# Mutating a nanobody against a DinB-like protein

The binder covers a patch of short helical stretches and adjoining loops on a DinB-like domain-containing protein from Chloroflexota. This surface mixes acidic side chains, an arginine, small nonpolar spots and exposed backbone.

Target sequence: MGVGTISNAVYDRIGGVLERALTGLTLEQLTTQPAGPESNPIGWVAWHLARTQDHNYSILLNKPSLWVEKKWHEQFNLPENTGTGNGDSLEIVRAFDPINSDMLLSYFKAARERSREFLDNLTEEDLDSPSPESMRERDQILKVTIARVTGDLMQHIGQIAYIRGLVDEHGWYGA

Starting nanobody: DVQLQASGGGSVQAGGSLRLSCVASQNDVSGYVMGWYRQVPGSQRERVALIGPHIIRYAGSVEGRFTISRDNAKNSIYLQMNNLKPEDSAVYYCRAVYGFSYWGQGTQVTVSS

All structures and binding outcomes here are computed, not measured. Numbering is sequential along each chain and follows no antibody scheme.

At the start, the binder's CDR2 loop meets target E91, its CDR3 loop lies along target T31 to P37 and R94, and its framework touches target L27, E28, A95 and D97. Each candidate mutates the running best, initially this nanobody.

## Y98E/G99Y

Binder Y98 rests on target P37 and R94, while the G99 backbone hydrogen-bonds to target T32 and Q33. Basically, Y98E/G99Y leaves predicted binding about where it is, and is not kept. E98 forms a salt bridge with R94, and Y99 lies against target Q33, G36 and P37 without the backbone bonds. Gains and losses may cancel.

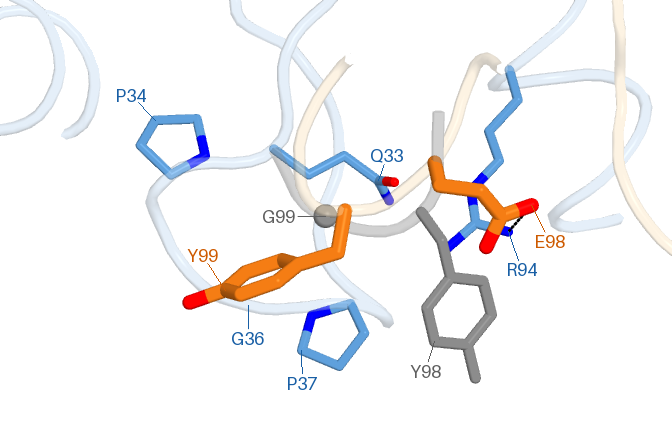
Y98E/G99Y near target Q33, P37 and R94, with old side chains gray, new ones orange and target residues blue. Throughout, dashed lines are the polar contacts of just the one model drawn; some don't hold up in repeat predictions, and the text doesn't count them.

## H54Y/I55N

Binder H54 and I55 both touch and hydrogen-bond to target E91. Next to the running best, the H54Y/I55N variant is predicted to bind far worse. It has no reliable placement, perhaps because the hold on E91 is disturbed.

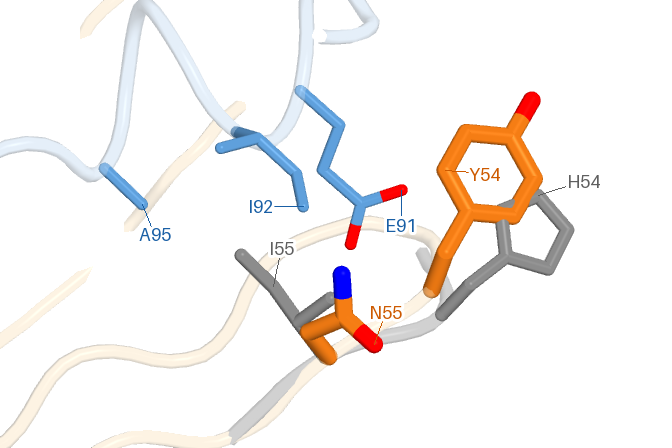
H54Y/I55N laid onto the earlier pose, near target E91, I92 and A95.

## Y98R

Binder Y98, against target P37 and R94, now changes alone. The binder bearing Y98R is expected to stick about as well as the running best, which stays. R98 puts a positive charge beside R94, so charge here seems to matter little.

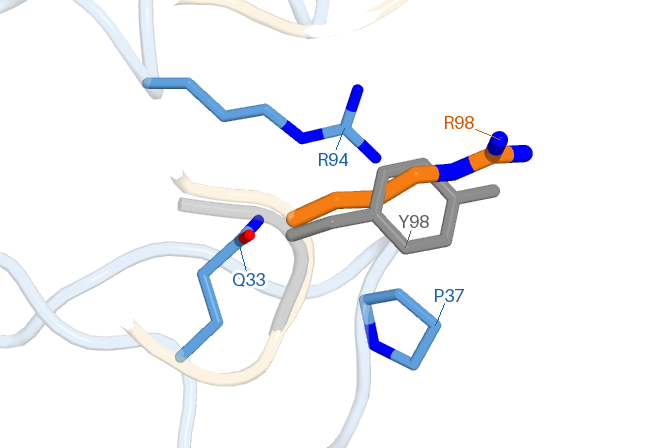
Y98R beside target Q33, P37 and R94.

## G99Y/S101Y

Binder G99 bonds to target T32 and Q33, and S101 grazes target E28 and T32. With G99Y/S101Y installed, the nanobody is modelled as a far inferior binder. No dependable pose emerges. Y99 is tolerated alongside E98, so suspicion falls on the bulk at 101.

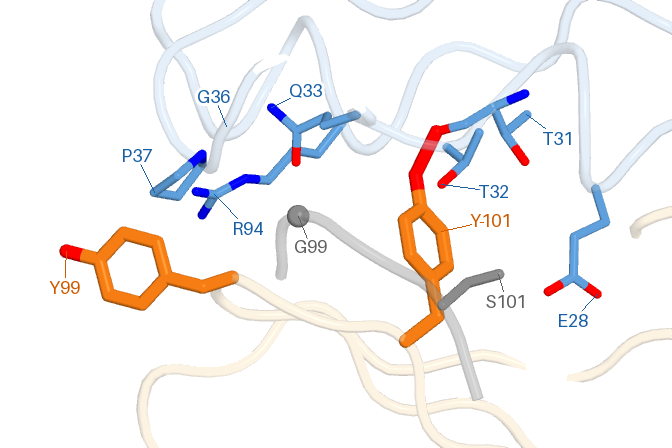
G99Y/S101Y near target E28, T32 and Q33.

## I55H

Binder I55 leans on target E91 and bonds to it through the backbone. Basically, I55H pushes predicted binding sharply downward. This mutation alone leaves the pose uncertain, suggesting that a polar ring fits poorly in place of the branched hydrocarbon.

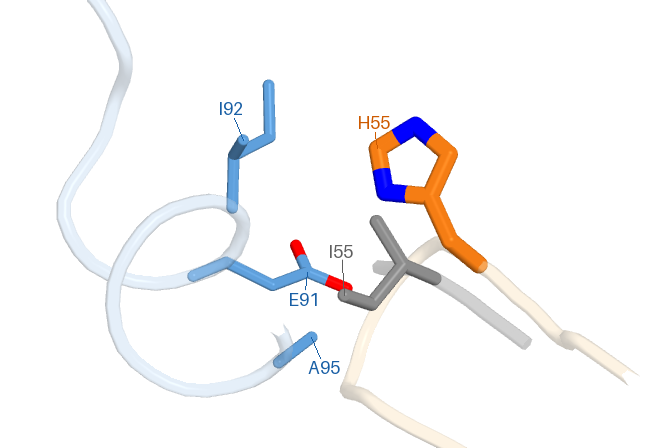
I55H beside target E91, I92 and A95.

## Y58L

Binder Y58 has no lasting contact with the target. Next to the running best, the Y58L variant is computed to bind about equally well, and is set aside. L58 also stays clear, which may explain the tie, although binder R47 loses its bond to the target A95 backbone.

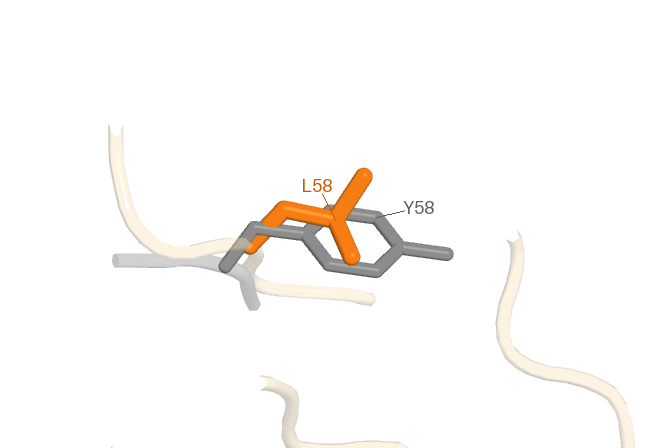
Y58L, with no target residue near enough to draw.

## H54T/G99Q

Binder H54 bonds to target E91 through backbone and side chain, while G99 offers only backbone to target T32 and Q33. The binder bearing H54T/G99Q is predicted to stick far better than the running best, and replaces it.

The smaller T54 preserves both kinds of bond to E91. Q99 retains backbone bonding, adds a side-chain bond to the Q33 backbone and lies against target Q33, G36 and P37. Binder R95 also reaches target L27. Glutamine's fit along the loop is a plausible cause, but the two mutations are not separated.

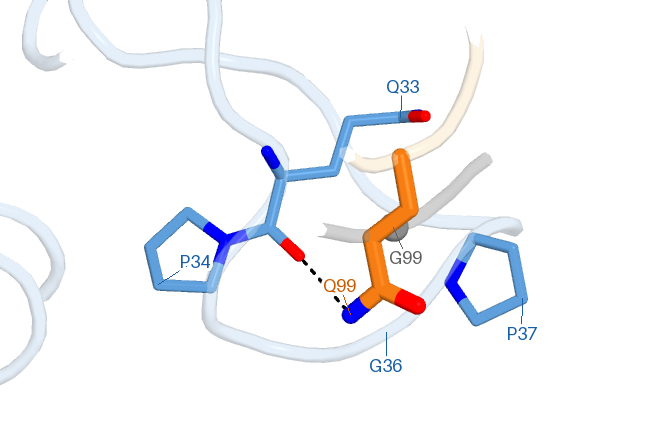
G99Q beside target Q33, P34, G36 and P37.

## Y98L/S101L

Binder Y98 lies on target R94, and S101 brushes target E28 and T31. With Y98L/S101L installed, the nanobody is expected to prove a much weaker binder. Its position is unresolved, and either the missing ring or a greasy side chain near acidic E28 could be responsible.

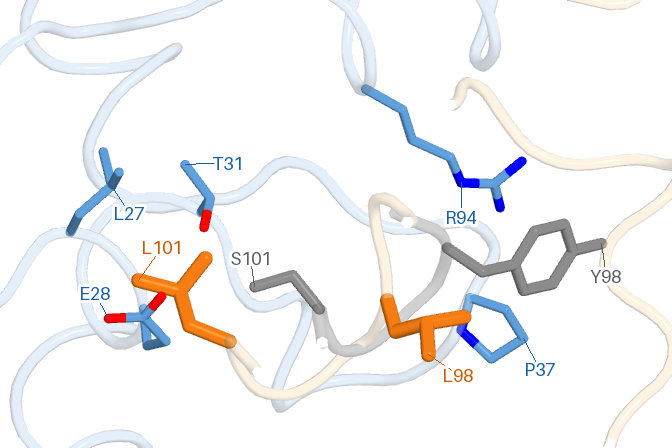
Y98L/S101L laid onto the earlier pose, near target E28, T31 and R94.

## V97I/Y98R

Binder V97 and Y98 both touch target R94. Basically, V97I/Y98R pushes computed binding downward. I97 hardly reaches R94, binder V33 loses it, and R98 presses a like charge against it. A poorer fit around R94 may outweigh gains that include a salt bridge from binder R95 to target E28.

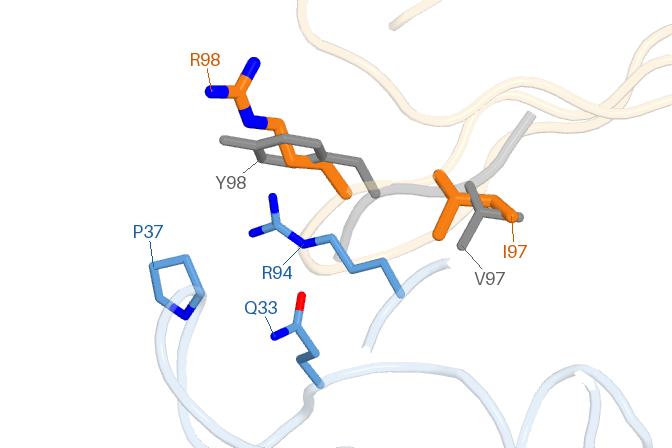
V97I/Y98R near target Q33, P37 and R94.

## R95V/S101W

Binder R95 touches target L27 and bonds to target T31, while S101 skims target E28 and T31. Next to the running best, the R95V/S101W variant is predicted to bind far worse. No trustworthy complex results. Valine cannot supply arginine's hydrogen bond, and tryptophan may crowd the site.

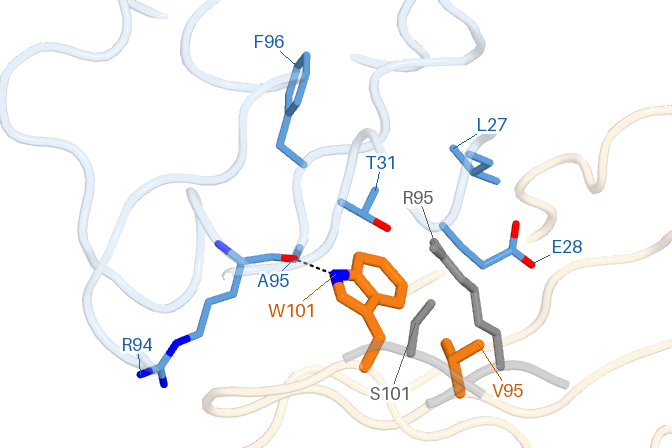
R95V/S101W near target L27, E28 and T31.

## L50Q/R95K

Binder L50 sits on target A95, and binder R95 spans target L27 and T31. The binder bearing L50Q/R95K is expected to stick worse than the running best. Q50 adds a bond to the A95 backbone, while K95 turns to a salt bridge with target D97. Binder Q44 and R47 lose their bonds to target N100 and A95, so the new contacts may displace more useful ones.

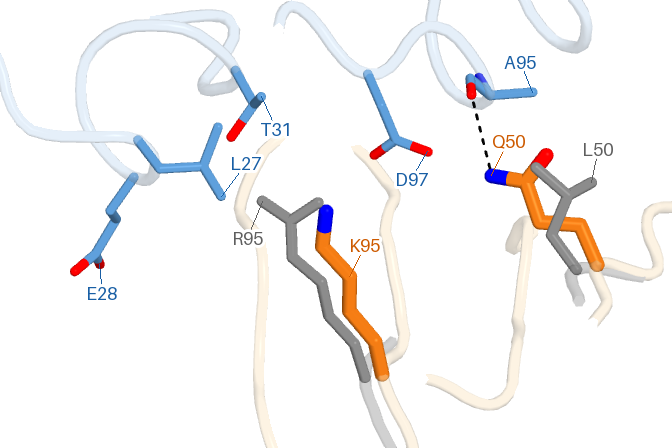
L50Q/R95K near target T31, A95 and D97.

## Q99Y/F100R

Binder Q99 follows the target loop from T32 to P37, and F100 just reaches target T32. With Q99Y/F100R installed, the nanobody is modelled as a far inferior binder. Y99 keeps the backbone pairing with target Q33 but loses the side-chain bond and the bond to T32, and R100 finds no steady partner. The ring probably cannot replace the amide, though R100 may contribute.

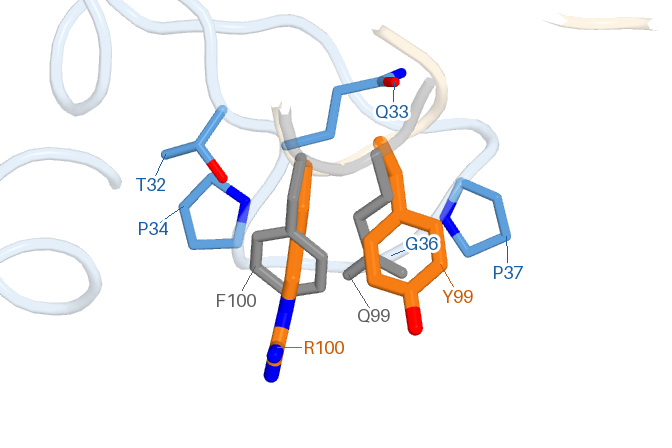
Q99Y/F100R beside target T32, Q33 and P37.

## L50F/R95L

Binder L50 contacts target A95, and binder R95 holds target L27 and T31. Basically, L50F/R95L pushes predicted binding steeply downward. F50 still meets A95, but L95 makes no stable contact, which points to the lost arginine without isolating it.

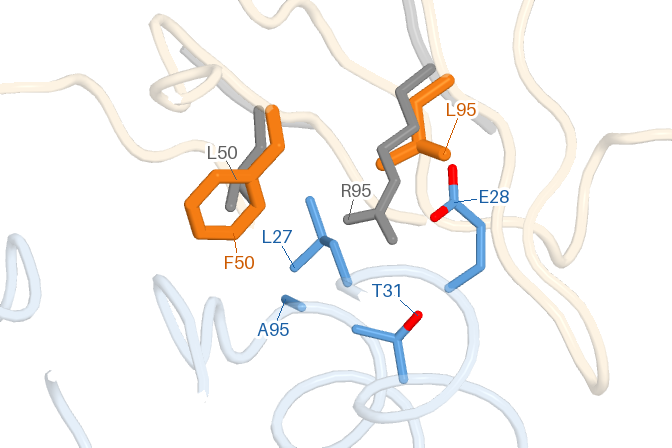
L50F/R95L near target L27, T31 and A95.

## P53G/F100M

Binder P53 rests against target E91, and F100 grazes target T32. Next to the running best, the P53G/F100M variant is computed to bind far worse. It cannot be placed with confidence. Glycine may loosen CDR2, or the ring at 100 may support CDR3.

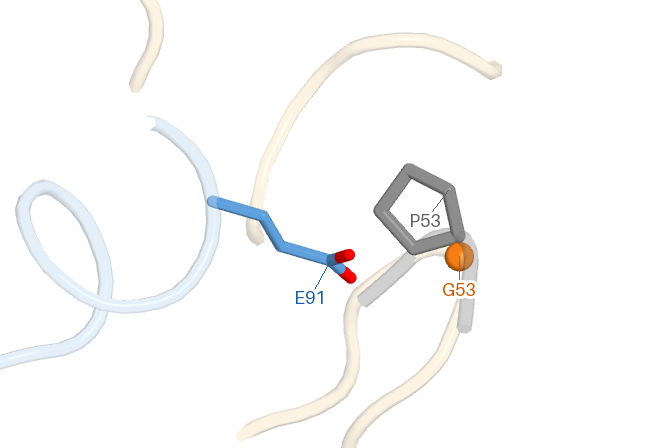
P53G beside target E91.

## P53M/I56T

Binder P53 touches target E91, whereas I56 has no regular partner. The binder bearing P53M/I56T is predicted to stick better than the running best, and is carried forward.

The M53 backbone now bonds to E91, while that of binder I55 lets go. Binder Q44 gains a bond to the target I99 backbone and settles against target N100. Replacing proline frees a backbone NH, which may suit the carboxylate, although T56's share is unknown.

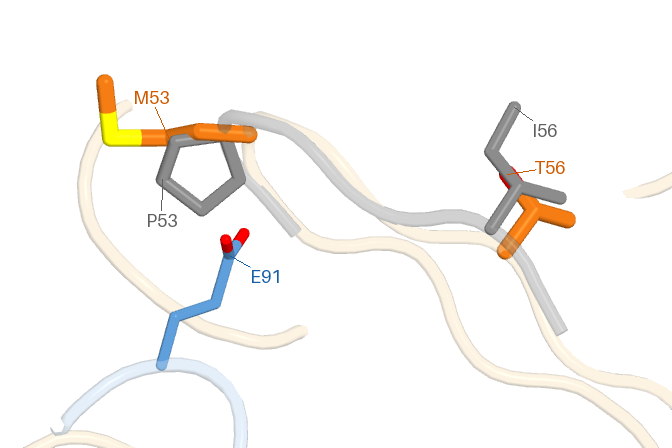
P53M/I56T near target E91.

## G52N/T54L

Binder G52 lightly touches target E91, and T54 bonds to it through backbone and hydroxyl. With G52N/T54L installed, the nanobody is expected to prove far inferior. No reliable pose appears. Leucine lacks the hydroxyl, and asparagine may not fit glycine's place in the loop.

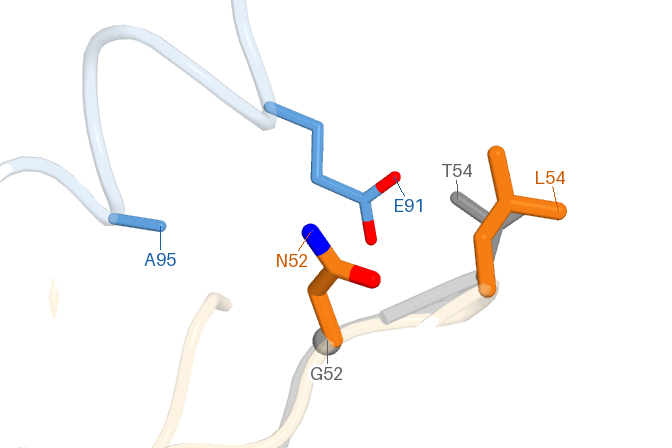
G52N/T54L laid onto the earlier pose, near target E91 and A95.

## V97Q

Binder V97 leans on target R94. Basically, V97Q pushes predicted binding upward, giving a new running best. Q97 bonds to the target T31 backbone, and the binder Y98 backbone gains a bond to R94. The longer, polar side chain seems to repay lost contacts of binder V33 with target A95 and binder R95 with target L27.

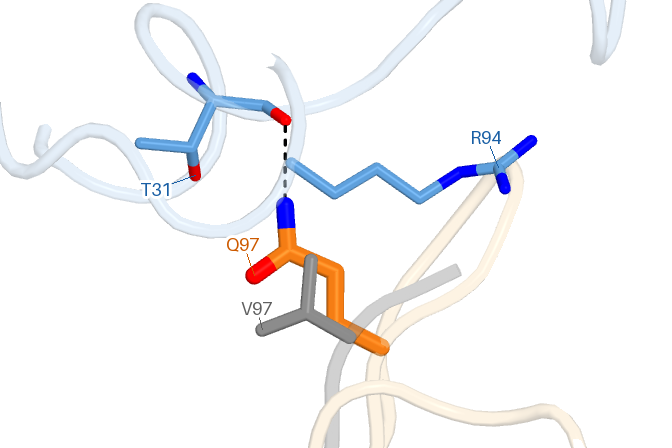
V97Q near target T31 and R94.

## R57P/A59Y

Binder R57 bonds to the target A95 backbone, and A59 brushes target N77. Next to the running best, the R57P/A59Y variant is predicted to bind far worse. Its placement is uncertain. Proline cannot make arginine's bond and may distort the strand, while tyrosine may be too large.

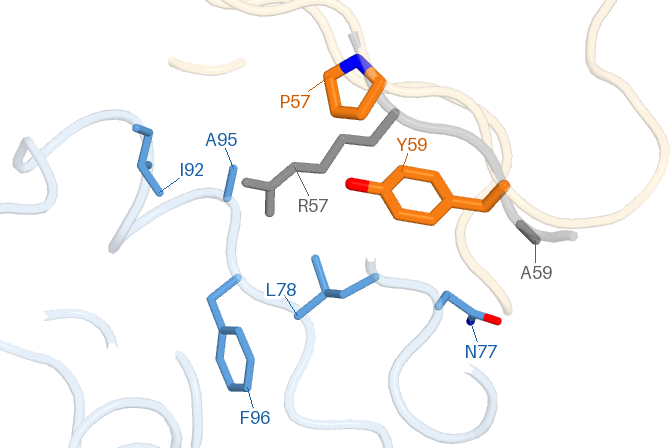
R57P/A59Y near target N77, L78 and A95.

## What the target wants

The overall best carries P53M/H54T/I56T/V97Q/G99Q. It is predicted to bind far better than the start, with a confidently modelled interface.

Final sequence: DVQLQASGGGSVQAGGSLRLSCVASQNDVSGYVMGWYRQVPGSQRERVALIGMTITRYAGSVEGRFTISRDNAKNSIYLQMNNLKPEDSAVYYCRAQYQFSYWGQGTQVTVSS

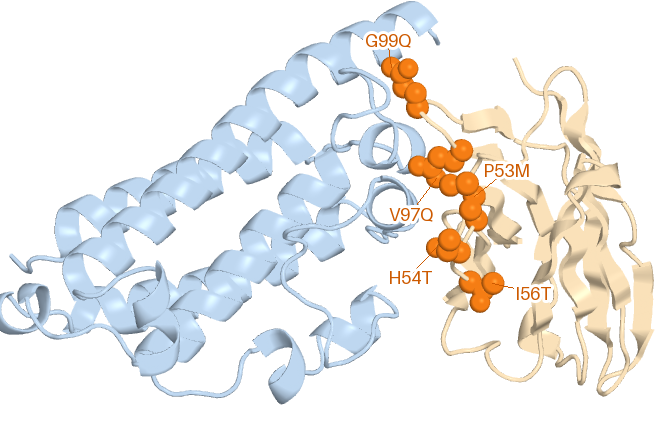
The final complex, with the target pale blue, the binder pale orange and side chains that differ from the start as orange spheres.

In CDR3, the predictions favor side chains that hydrogen-bond to exposed target backbone: glutamine at 97 for target T31 and at 99 for target Q33. Only V97Q shows its benefit in isolation. Binder R95 bonds to target T31 and joins binder S101 and W103 around target E28, while binder Y98 covers target R94.

In CDR2, they favor hydrogen-bond donors around target E91, from the backbone at 53 and 54 and the T54 hydroxyl, with nonpolar I55 against target E91 and I92. Binder R47 and R57 bond to the backbone of target A95, binder L50 rests on that residue, and binder Q44 reaches target I99 and N100.

The predictions disfavor histidine at binder 55. Enlarging binder S101, replacing R95 or F100, and introducing P53G, G52N/T54L or R57P/A59Y also accompany losses, though always in paired mutations that leave the blame uncertain. No candidate with a charge at binder 98 improves predicted binding, even with a new salt bridge.